Mutating an Antibody Fv Against a Paenibacillus DUF3168 Protein

The starting design is an antibody Fv set against a largely helical patch of a DUF3168 domain-containing protein from Paenibacillus. All structures are modelled, and every effect on binding is a computed judgement of the modelled interface, not a measurement.

Target: MFIDLKTDIRQALLNNAALFSLLEGPHVYPLVSPDASLKTYITFQEITNFDNNFASDKALSSEIHFHFDIWTPYNTGPIATEVDRTMEEQKFFRASAQDGYDSTSQSFRKILRYKTIKLGG

Starting design: VH: EVQLVQSGRGLVRPGGSLRLSCAASGFTFSSHAMSWVRQGPGMGLEWVSTIYRTPTLIYYVDSVKGRFTISRDNSKDTLFLHMTSLRAEDTAVYYCAKNEIYEDGPITSDSWGQGTLVTVSS VL: DIVMTQSPSTLSASVGDRVTITCRASQSIYNYLAWYQQKPGKAPKLLMYKASTLHTGVPSRFSGSGSGTEFTLTISSLQTDDFATYYCQKLVPPPYTFGPGTKVEIK

This is the structural model for those sequences.
């Protein structure tokens, strides 16, 4: 049975009241923000294990990865903490964290990646 | 046709326990979140609990935390509410509801069971 | 927690009247609001979600508007079938609190 984890993970983030308060609304979007005026928001995507799409389907089907971008002109730390808390509750483990800055939008960017070590059905 | 058929009425004493069931048909049960909503005599609707498809996503209203447990059996298309340490203020009609989760929007309760009366009295 | 209120608590109107019911949230919930209709002795019925999107099969005389903290449900021409209690519900974040309800009485 296929589970649409993207929808469930988005809902988990929206259900985090502390995160909702920090974002000042339901500002968690797949891929891109639909509102160019937003300054503080999260974008995310599910990453199929793209290094192994051609090798072994059993190894790939046991891992799912999520990529998050936190965008804000302010401090990314509190937002990242709540994303970590939510993803840990969903039995995901953080695979990487990277800081960045986008000079075009004058926003800090925090990149977070998570993985699960097994899929439940 | 979506149907949610609930267990029959319950009468329990304060401090007692009761398990409600809600049998689902007409949709893919395992693909939907499910909720319990209650209504006391002459009162408005009160959301009680929601269980998502993912078993780690379960939420309760504060007044029932630690006393009520929502669960689901996807092999039998059945939703449950296990209630313990029952109080007089838990007296209500309990509805189960099927939820839709939209990619770009909120969770909603688009189909409802017939309701189960739970009375907690001495 | 975000508090939900509704006004009026009770409303009397005649068939054919335009009826407006207001729901307010103590903090912005954007458009994460649903409306339900409940008739005596019956389970609630979903009318609309995302504040203004009509649920399948709901008559077009029902409409919703608003975002943020203030929302309205409008019945453009009240019918005898519309005698009921109406509830809003916030849908983000949990708890998924209902408003206290507005009873619409037909005279």
């Amino acid at each position: 049975m296929f589970i649409d984890l993207k929808t469930d993970i988005r809902q988990a983030l929206l259900n985090n009241a502390a995160l909702f308060s920090l974002l000042e609304g339901p500002h968690v979007y797949p891929l891109v923000s639909p509102d160019a005026s937003l300054k503080t928001y999260i974008t995310f995507q599910e990453i199929t294990n793209f290094d192994n799409n051609f090798a072994s389907d059993k190894a790939l089907s046991s891992e799912i990865h999520f990529h998050f971008d936190i965008w804000t002109p302010y401090n990314t730390g509190p937002i990242a903490t709540e994303v970590d808390r939510t993803m840990e509750e969903q039995k995901f483990f953080r695979a990487s964290a990277q800081d960045g800055y986008d000079s075009t939008s004058q926003s800090f960017r925090k990149i977070l990646r998570y993985k699960t070590i097994k899929l439940g059905g | 046709e979506v149907q949610l058929v609930q267990s029959g009425r319950g009468l329990v004493r304060p401090g007692g326990s009761l398990r409600l069931s809600c049998a689902a048909s007409g949709f893919t049960f395992s693909s939907h979140a499910m909720s319990w909503v209650r209504q006391g005599p002459g009162m408005g609707l009160e959301w009680v609990s929601t269980i998502y498809r993912t078993p780690t996503l379960i939420y309760y209203v504060d007044s029932v935390k630690g006393r009520f447990t929502i669960s689901r059996d996807n092999s039998k298309d059945t939703l449950f509410l296990h209630m313990t340490s029952l109080r007089a203020e838990d007296t209500a009609v309990y509805y189960c509801a099927k939820n839709e989760i939209y990619e770009d929007g909120p969770i909603t309760s688009d189909s409802w069971g017939q309701g189960t009366l739970v009375t907690v009295s001495s | 927690d975000i508090v939900m209120t509704q006004s009026p608590s009770t409303l009397s109107a005649s068939v054919g009247d335009r009826v407006t019911i207001t729901c307010r949230a103590s903090q912005s919930i954007y458009n994460y609001l649903a409306w339900y209709q409940q008739k005596p002795g019956k389970a609630p019925k979903l009318l609309m979600y995302k504040a203004s999107t009509l649920h399948t099969g709901v008559p077009s005389r029902f409409s919703g508007s608003g975002s943020g903290t203030e929302f309205t449900l409008t019945i453009s021409s009240l019918q005898t079938d519309d005698f009921a209690t109406y509830y809003c519900q916030k849908l983000v974040p949990p708890p998924y609190t209902f408003g206290p309800g507005t009873k619409v009485e037909i005279k």

Numbering is sequential along each chain, not by an antibody scheme. CDR-H2 lies along the target helix bearing Asp8, Gln11 and Asn15 and reaches target Gln90, while CDR-H3 touches target Thr7. CDR-L1 meets target Arg10 and the loop from Glu24 to His27, and CDR-L3 covers target Leu14, Asn15, Ala17 and Phe20. This design is the current lead until a mutant improves on it.

Heavy I101V leaves predicted affinity about the same. In CDR-H3, Ile101 rests against target Thr7, and the shorter valine makes no lasting contact. That touch appears to contribute little.

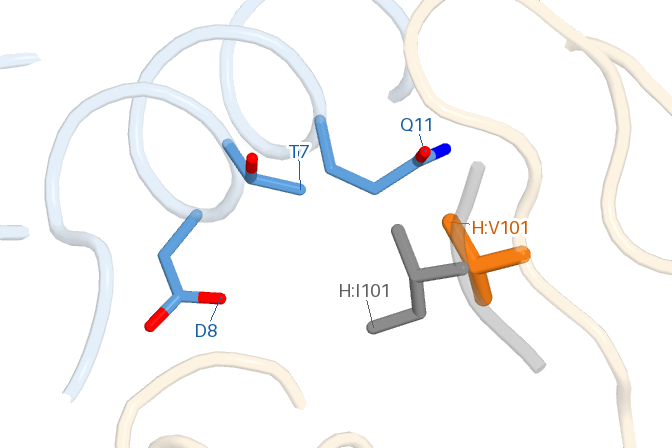
Heavy I101V near target Thr7, Asp8 and Gln11, with the old side chain gray, the new one orange and target residues blue. Dashes in these pictures mark polar contacts in a single prediction; the description keeps to bonds found in a majority of the models.

Light P93L is expected to make little difference to affinity. Leucine covers target Asn15, Ala17 and Phe20 just as the CDR-L3 proline does, so either nonpolar side chain seems to serve.

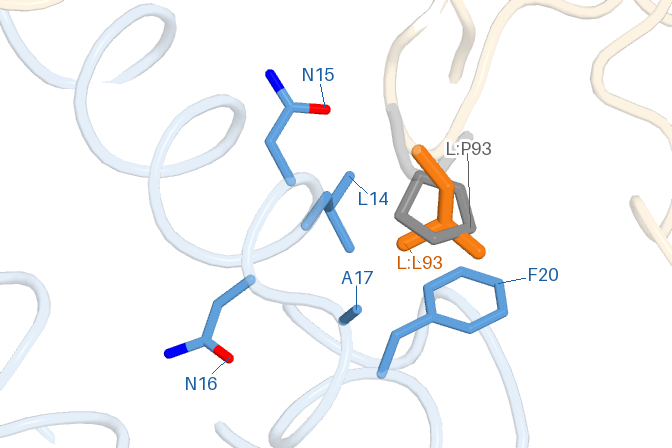
Light P93L beside target Leu14, Asn15, Ala17 and Phe20.

With heavy Y52E + light Y32V, predicted affinity falls sharply. In the current lead, heavy Tyr52 lies against target Gln11 and hydrogen-bonds to Asn15, while light Tyr32 bonds to target Arg10 and touches Pro26. The mutant cannot be placed reliably on the target, and the two mutations cannot be judged separately.

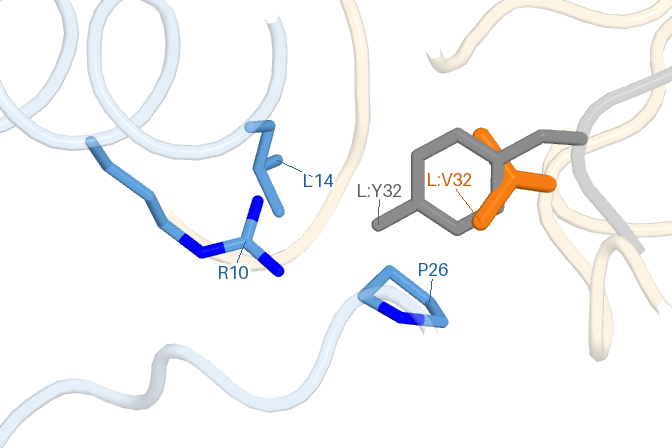
Light Y32V with target Arg10, Leu14 and Pro26.

Predicted affinity holds steady with heavy L57N + G105T. Asn57 trades leucine's packing against target Ala12 and Gln90 for a hydrogen bond to Gln90, which may compensate. Heavy position 105 only grazes the target as either residue.

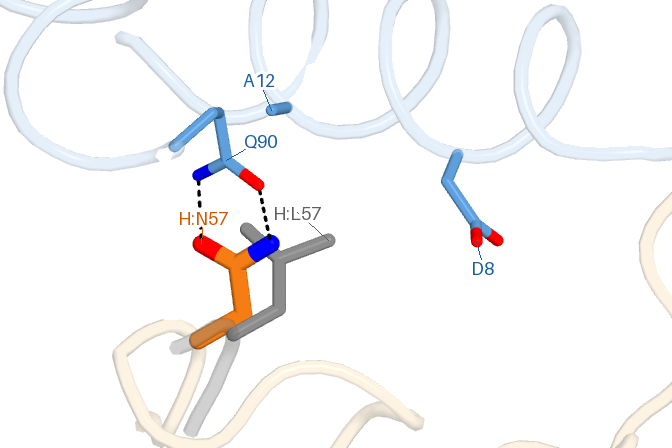
Heavy L57N among target Asp8, Ala12 and Gln90.

Heavy I101Q has no appreciable effect on predicted affinity. Glutamine gives up the contact with target Thr7 and hydrogen-bonds to Gln11, while light Tyr30 loses some of its hold on the target loop. As with valine, this position seems tolerant.

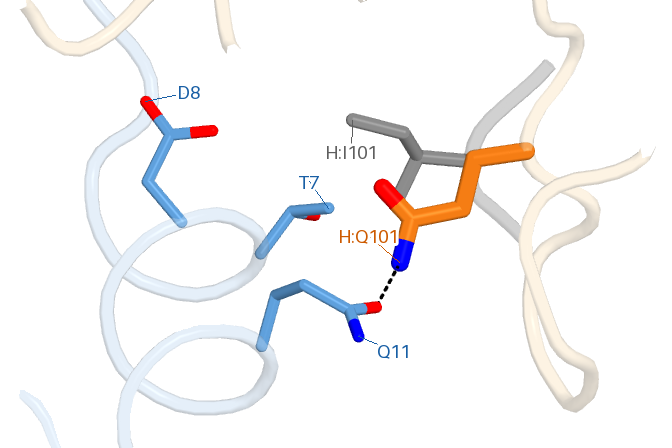
Heavy I101Q near target Thr7, Asp8 and Gln11.

Light Y96Q is also predicted to be neutral. The CDR-L3 tyrosine hydrogen-bonds to target Asn15, whereas glutamine finds no stable partner, suggesting that this bond is dispensable. None of the mutations so far is carried forward.

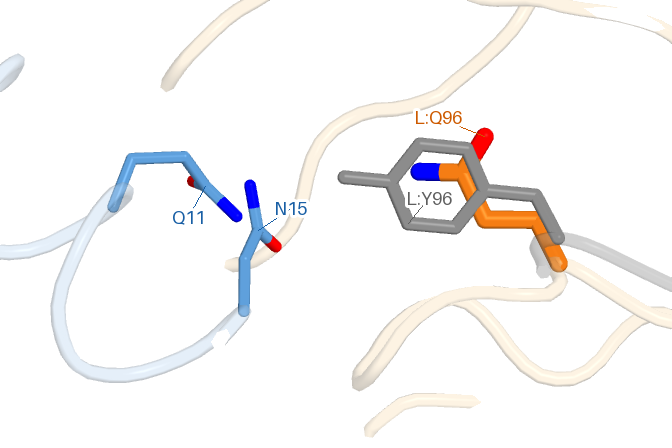
Light Y96Q with target Gln11 and Asn15.

Heavy Y52V is expected to reduce affinity. Valine keeps neither the tyrosine's packing against target Gln11 nor its bond to Asn15, and nearby heavy Thr54 and Thr56 lose their hydrogen bonds too. The large ring may help seat the whole of CDR-H2.

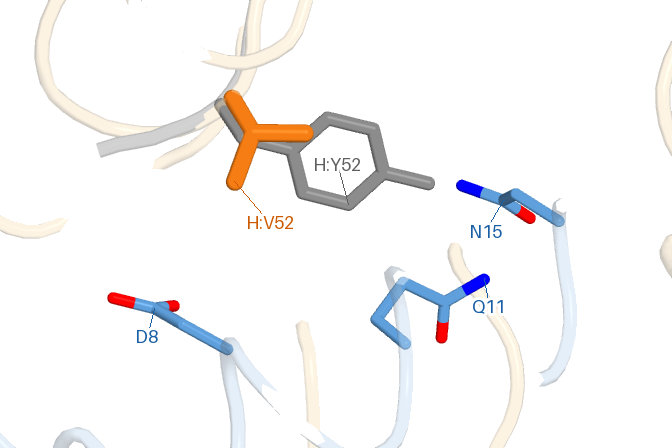
Heavy Y52V facing target Asp8, Gln11 and Asn15.

With light P94L, predicted affinity rises. Leucine still lies against target Asn15 and adds a backbone-to-backbone hydrogen bond with it, plausibly because it has the amide hydrogen that proline lacks. Heavy Tyr52 also gains contact with target Asp8, and light Tyr32 with target Leu14, although heavy Tyr59 loses its bond to Asn15. This mutant becomes the current lead.

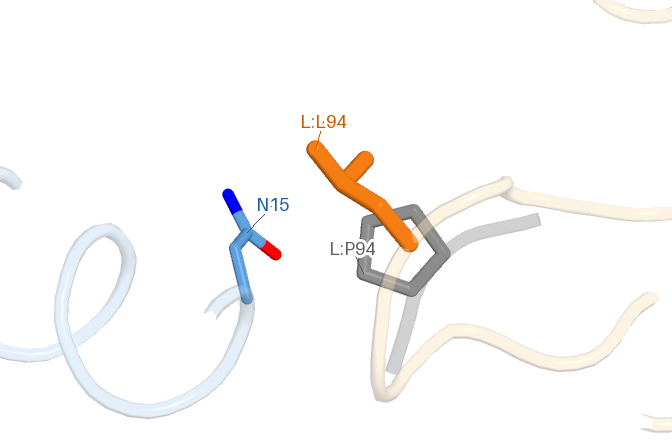
Light P94L beside target Asn15.

Predicted affinity falls with heavy T54Q + T56K. In the current lead these threonines only brush the target, the first at Leu5 and Asp8 and the second at Gln90. Gln54 does no more, Lys56 makes no lasting contact, and heavy Tyr52, Leu57 and Tyr59 all lose packing. The long polar side chains may unsettle CDR-H2, though neither can be singled out, and the pair is dropped.

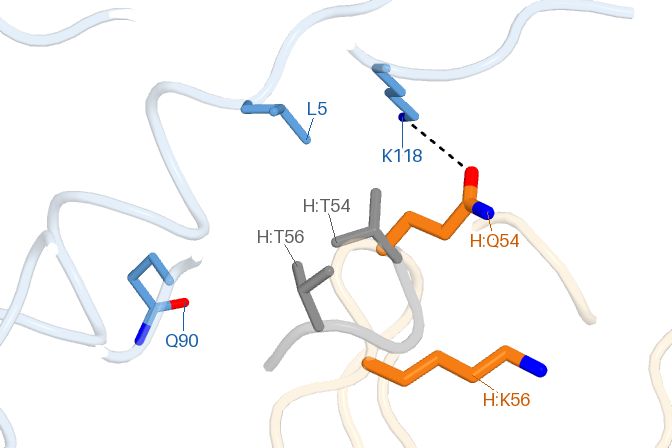
Heavy T54Q + T56K with target Leu5, Gln90 and Lys118.

Heavy L57K is expected to reduce affinity greatly and is not kept. Leucine fits among target Asp8, Ala12 and Gln90, but lysine merely skims Glu89 and Gln90, and neighbouring CDR-H2 contacts lapse. Since the earlier mutant with asparagine was tolerated, the trouble is probably length or charge rather than polarity alone.

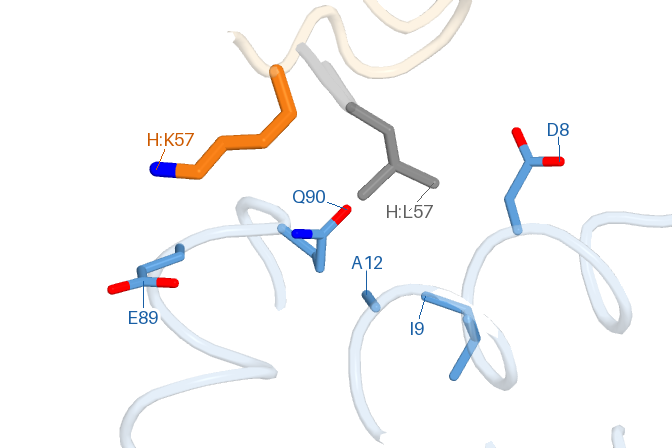
Heavy L57K among target Asp8, Ile9, Ala12, Glu89 and Gln90.

Predicted affinity falls with heavy D104Q, so the aspartate stays. Both side chains make only glancing contact with target Arg10, so direct contacts do not explain the result. A negative charge near that arginine may be useful.

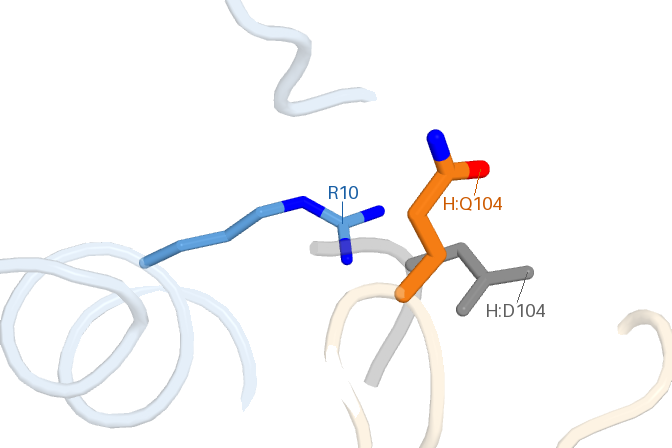
Heavy D104Q near target Arg10.

Heavy Y52R is expected to reduce affinity and is also set aside. Arginine forms a salt bridge with target Asp8 but gives up the ring's packing against Asp8 and Gln11. Together with the valine result, this suggests that the site needs a broad aromatic surface, which a charge pair cannot replace.

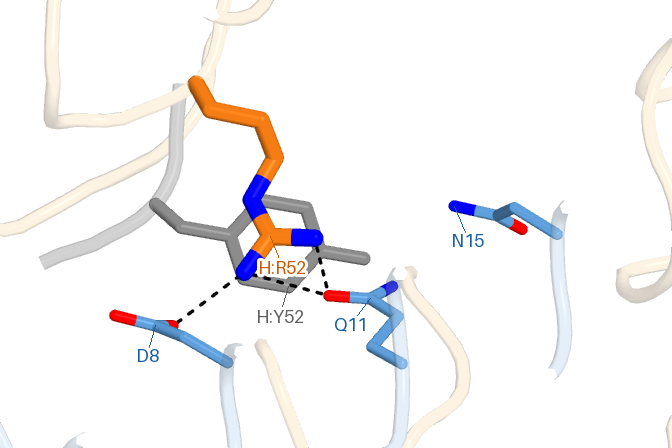
Heavy Y52R facing target Asp8, Gln11 and Asn15.

For heavy R53Y + light Y30M, predicted affinity falls steeply. In the current lead, heavy Arg53 hydrogen-bonds to target Thr7 and forms a salt bridge with Asp8, while light Tyr30 lies along target Gly25, Pro26 and His27 and bonds to His27 and the Glu24 backbone. The mutant has no dependable modelled position, so either change or both could be responsible, and neither is kept.

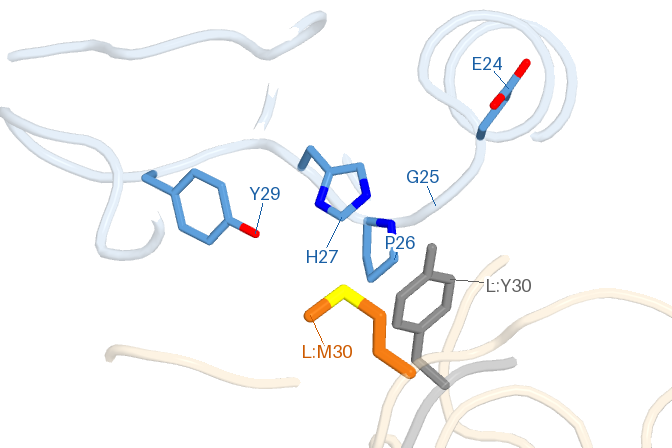
Light Y30M along target Glu24, Gly25, Pro26, His27 and Tyr29.

Heavy T54I + light Y30H is expected to enhance affinity. Where threonine hardly reached the target, heavy Ile54 nestles against Leu5, Asp8 and Ile9, and its backbone bonds to Asp8. Light His30 lets go of target His27 but keeps the Glu24 backbone bond and the contact with Gly25 and Pro26. The new hydrophobic packing is a plausible source of the gain, but neither mutation is tested alone. Both pass into the current lead.

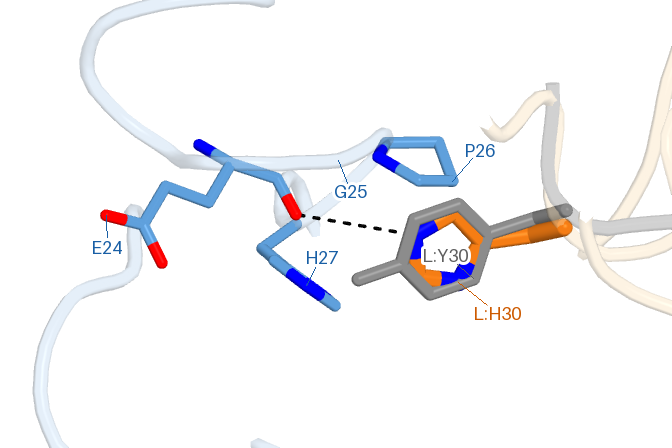
Light Y30H along target Glu24, Gly25, Pro26 and His27.

With heavy L57A, predicted affinity falls, and leucine is retained. Alanine abandons target Asp8 and Ala12 and scarcely reaches Gln90, while heavy Tyr52 and Arg53 lose contacts with Asp8. Seen alongside asparagine and lysine, this points to a space best filled by a medium-sized, uncharged side chain.

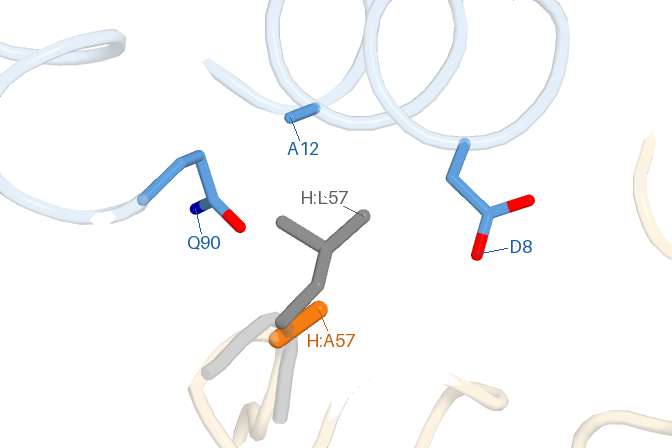
Heavy L57A among target Asp8, Ala12 and Gln90.

Light Y96F is expected to enhance affinity. Removing the hydroxyl ends the hydrogen bond to target Asn15 and leaves the ring only lightly touching Gln11 and Asn15. Heavy Tyr52 now bonds to target Gln11 and heavy Ile107 settles against it, although light Leu94 loses its backbone bond to Asn15. The benefit may be indirect: glutamine, tried in an earlier background, also shed the bond but brought no gain, so keeping the ring could matter. This mutant becomes the current lead.

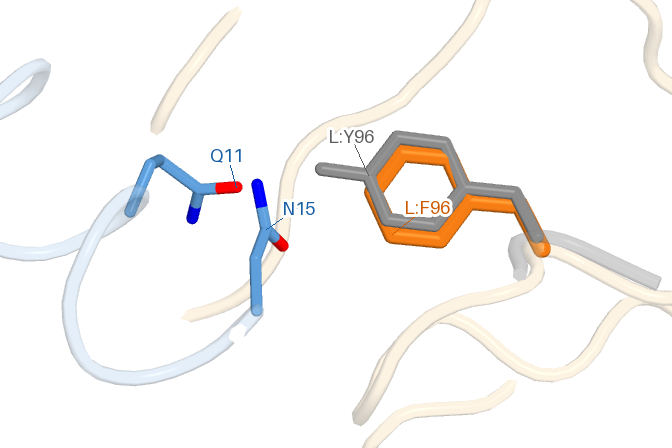
Light Y96F with target Gln11 and Asn15.

Predicted affinity falls markedly with heavy Y59S + light Y32N, and the pair is discarded. Heavy Ser59 keeps little of the tyrosine's contact with target Asn15. Light Asn32 loses the bond to target Arg10 and the packing against Leu14, retaining only a faint touch on Pro26. Both mutants lacking light Tyr32 fare poorly, which hints at its importance, but each also removes a heavy-chain tyrosine.

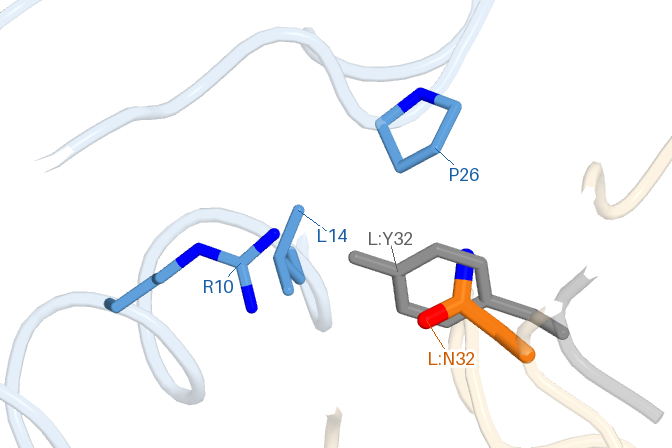
Light Y32N with target Arg10, Leu14 and Pro26.

The best design overall carries heavy T54I and light Y30H + P94L + Y96F. Its predicted affinity is far above that of the starting design, and its interface is modelled with confidence.

Final design: VH: EVQLVQSGRGLVRPGGSLRLSCAASGFTFSSHAMSWVRQGPGMGLEWVSTIYRIPTLIYYVDSVKGRFTISRDNSKDTLFLHMTSLRAEDTAVYYCAKNEIYEDGPITSDSWGQGTLVTVSS VL: DIVMTQSPSTLSASVGDRVTITCRASQSIHNYLAWYQQKPGKAPKLLMYKASTLHTGVPSRFSGSGSGTEFTLTISSLQTDDFATYYCQKLVPLPFTFGPGTKVEIK

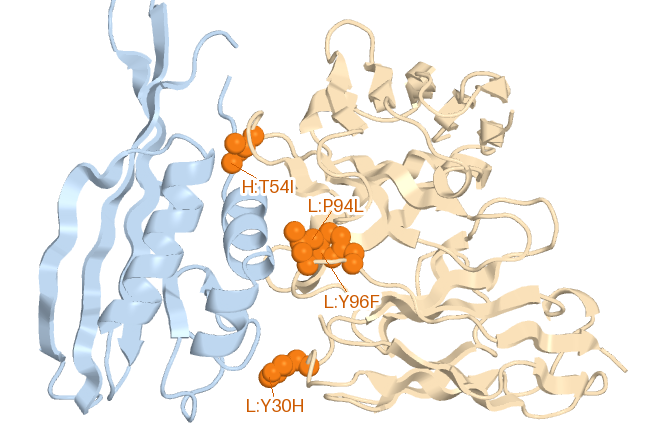
The final complex, with the target pale blue, the binder pale orange and the side chains that differ from the start as orange spheres.

Against this target, the predictions favor a close fit of CDR-H2 to the helix around target Asp8 and Gln11. That means tyrosine at heavy 52 and a medium-sized, uncharged residue such as leucine at heavy 57. On evidence from paired mutations, they also favor arginine at heavy 53 to meet target Asp8, isoleucine at heavy 54 against target Leu5 and Ile9, and tyrosine at heavy 59 over target Asn15. In CDR-H3, aspartate is preferred to glutamine at heavy 104, whereas heavy 101 is permissive.

In the light chain, the predictions favor leucine at 94 and phenylalanine at 96 around target Asn15. With less certainty, they favor histidine at light 30 along the target's Glu24 loop and tyrosine at light 32 to span target Arg10, Leu14 and Pro26. They weigh against shrinking heavy 52 or 57, putting a positive charge at either, placing long polar side chains at heavy 54 and 56 together, and replacing the interface tyrosines with small residues.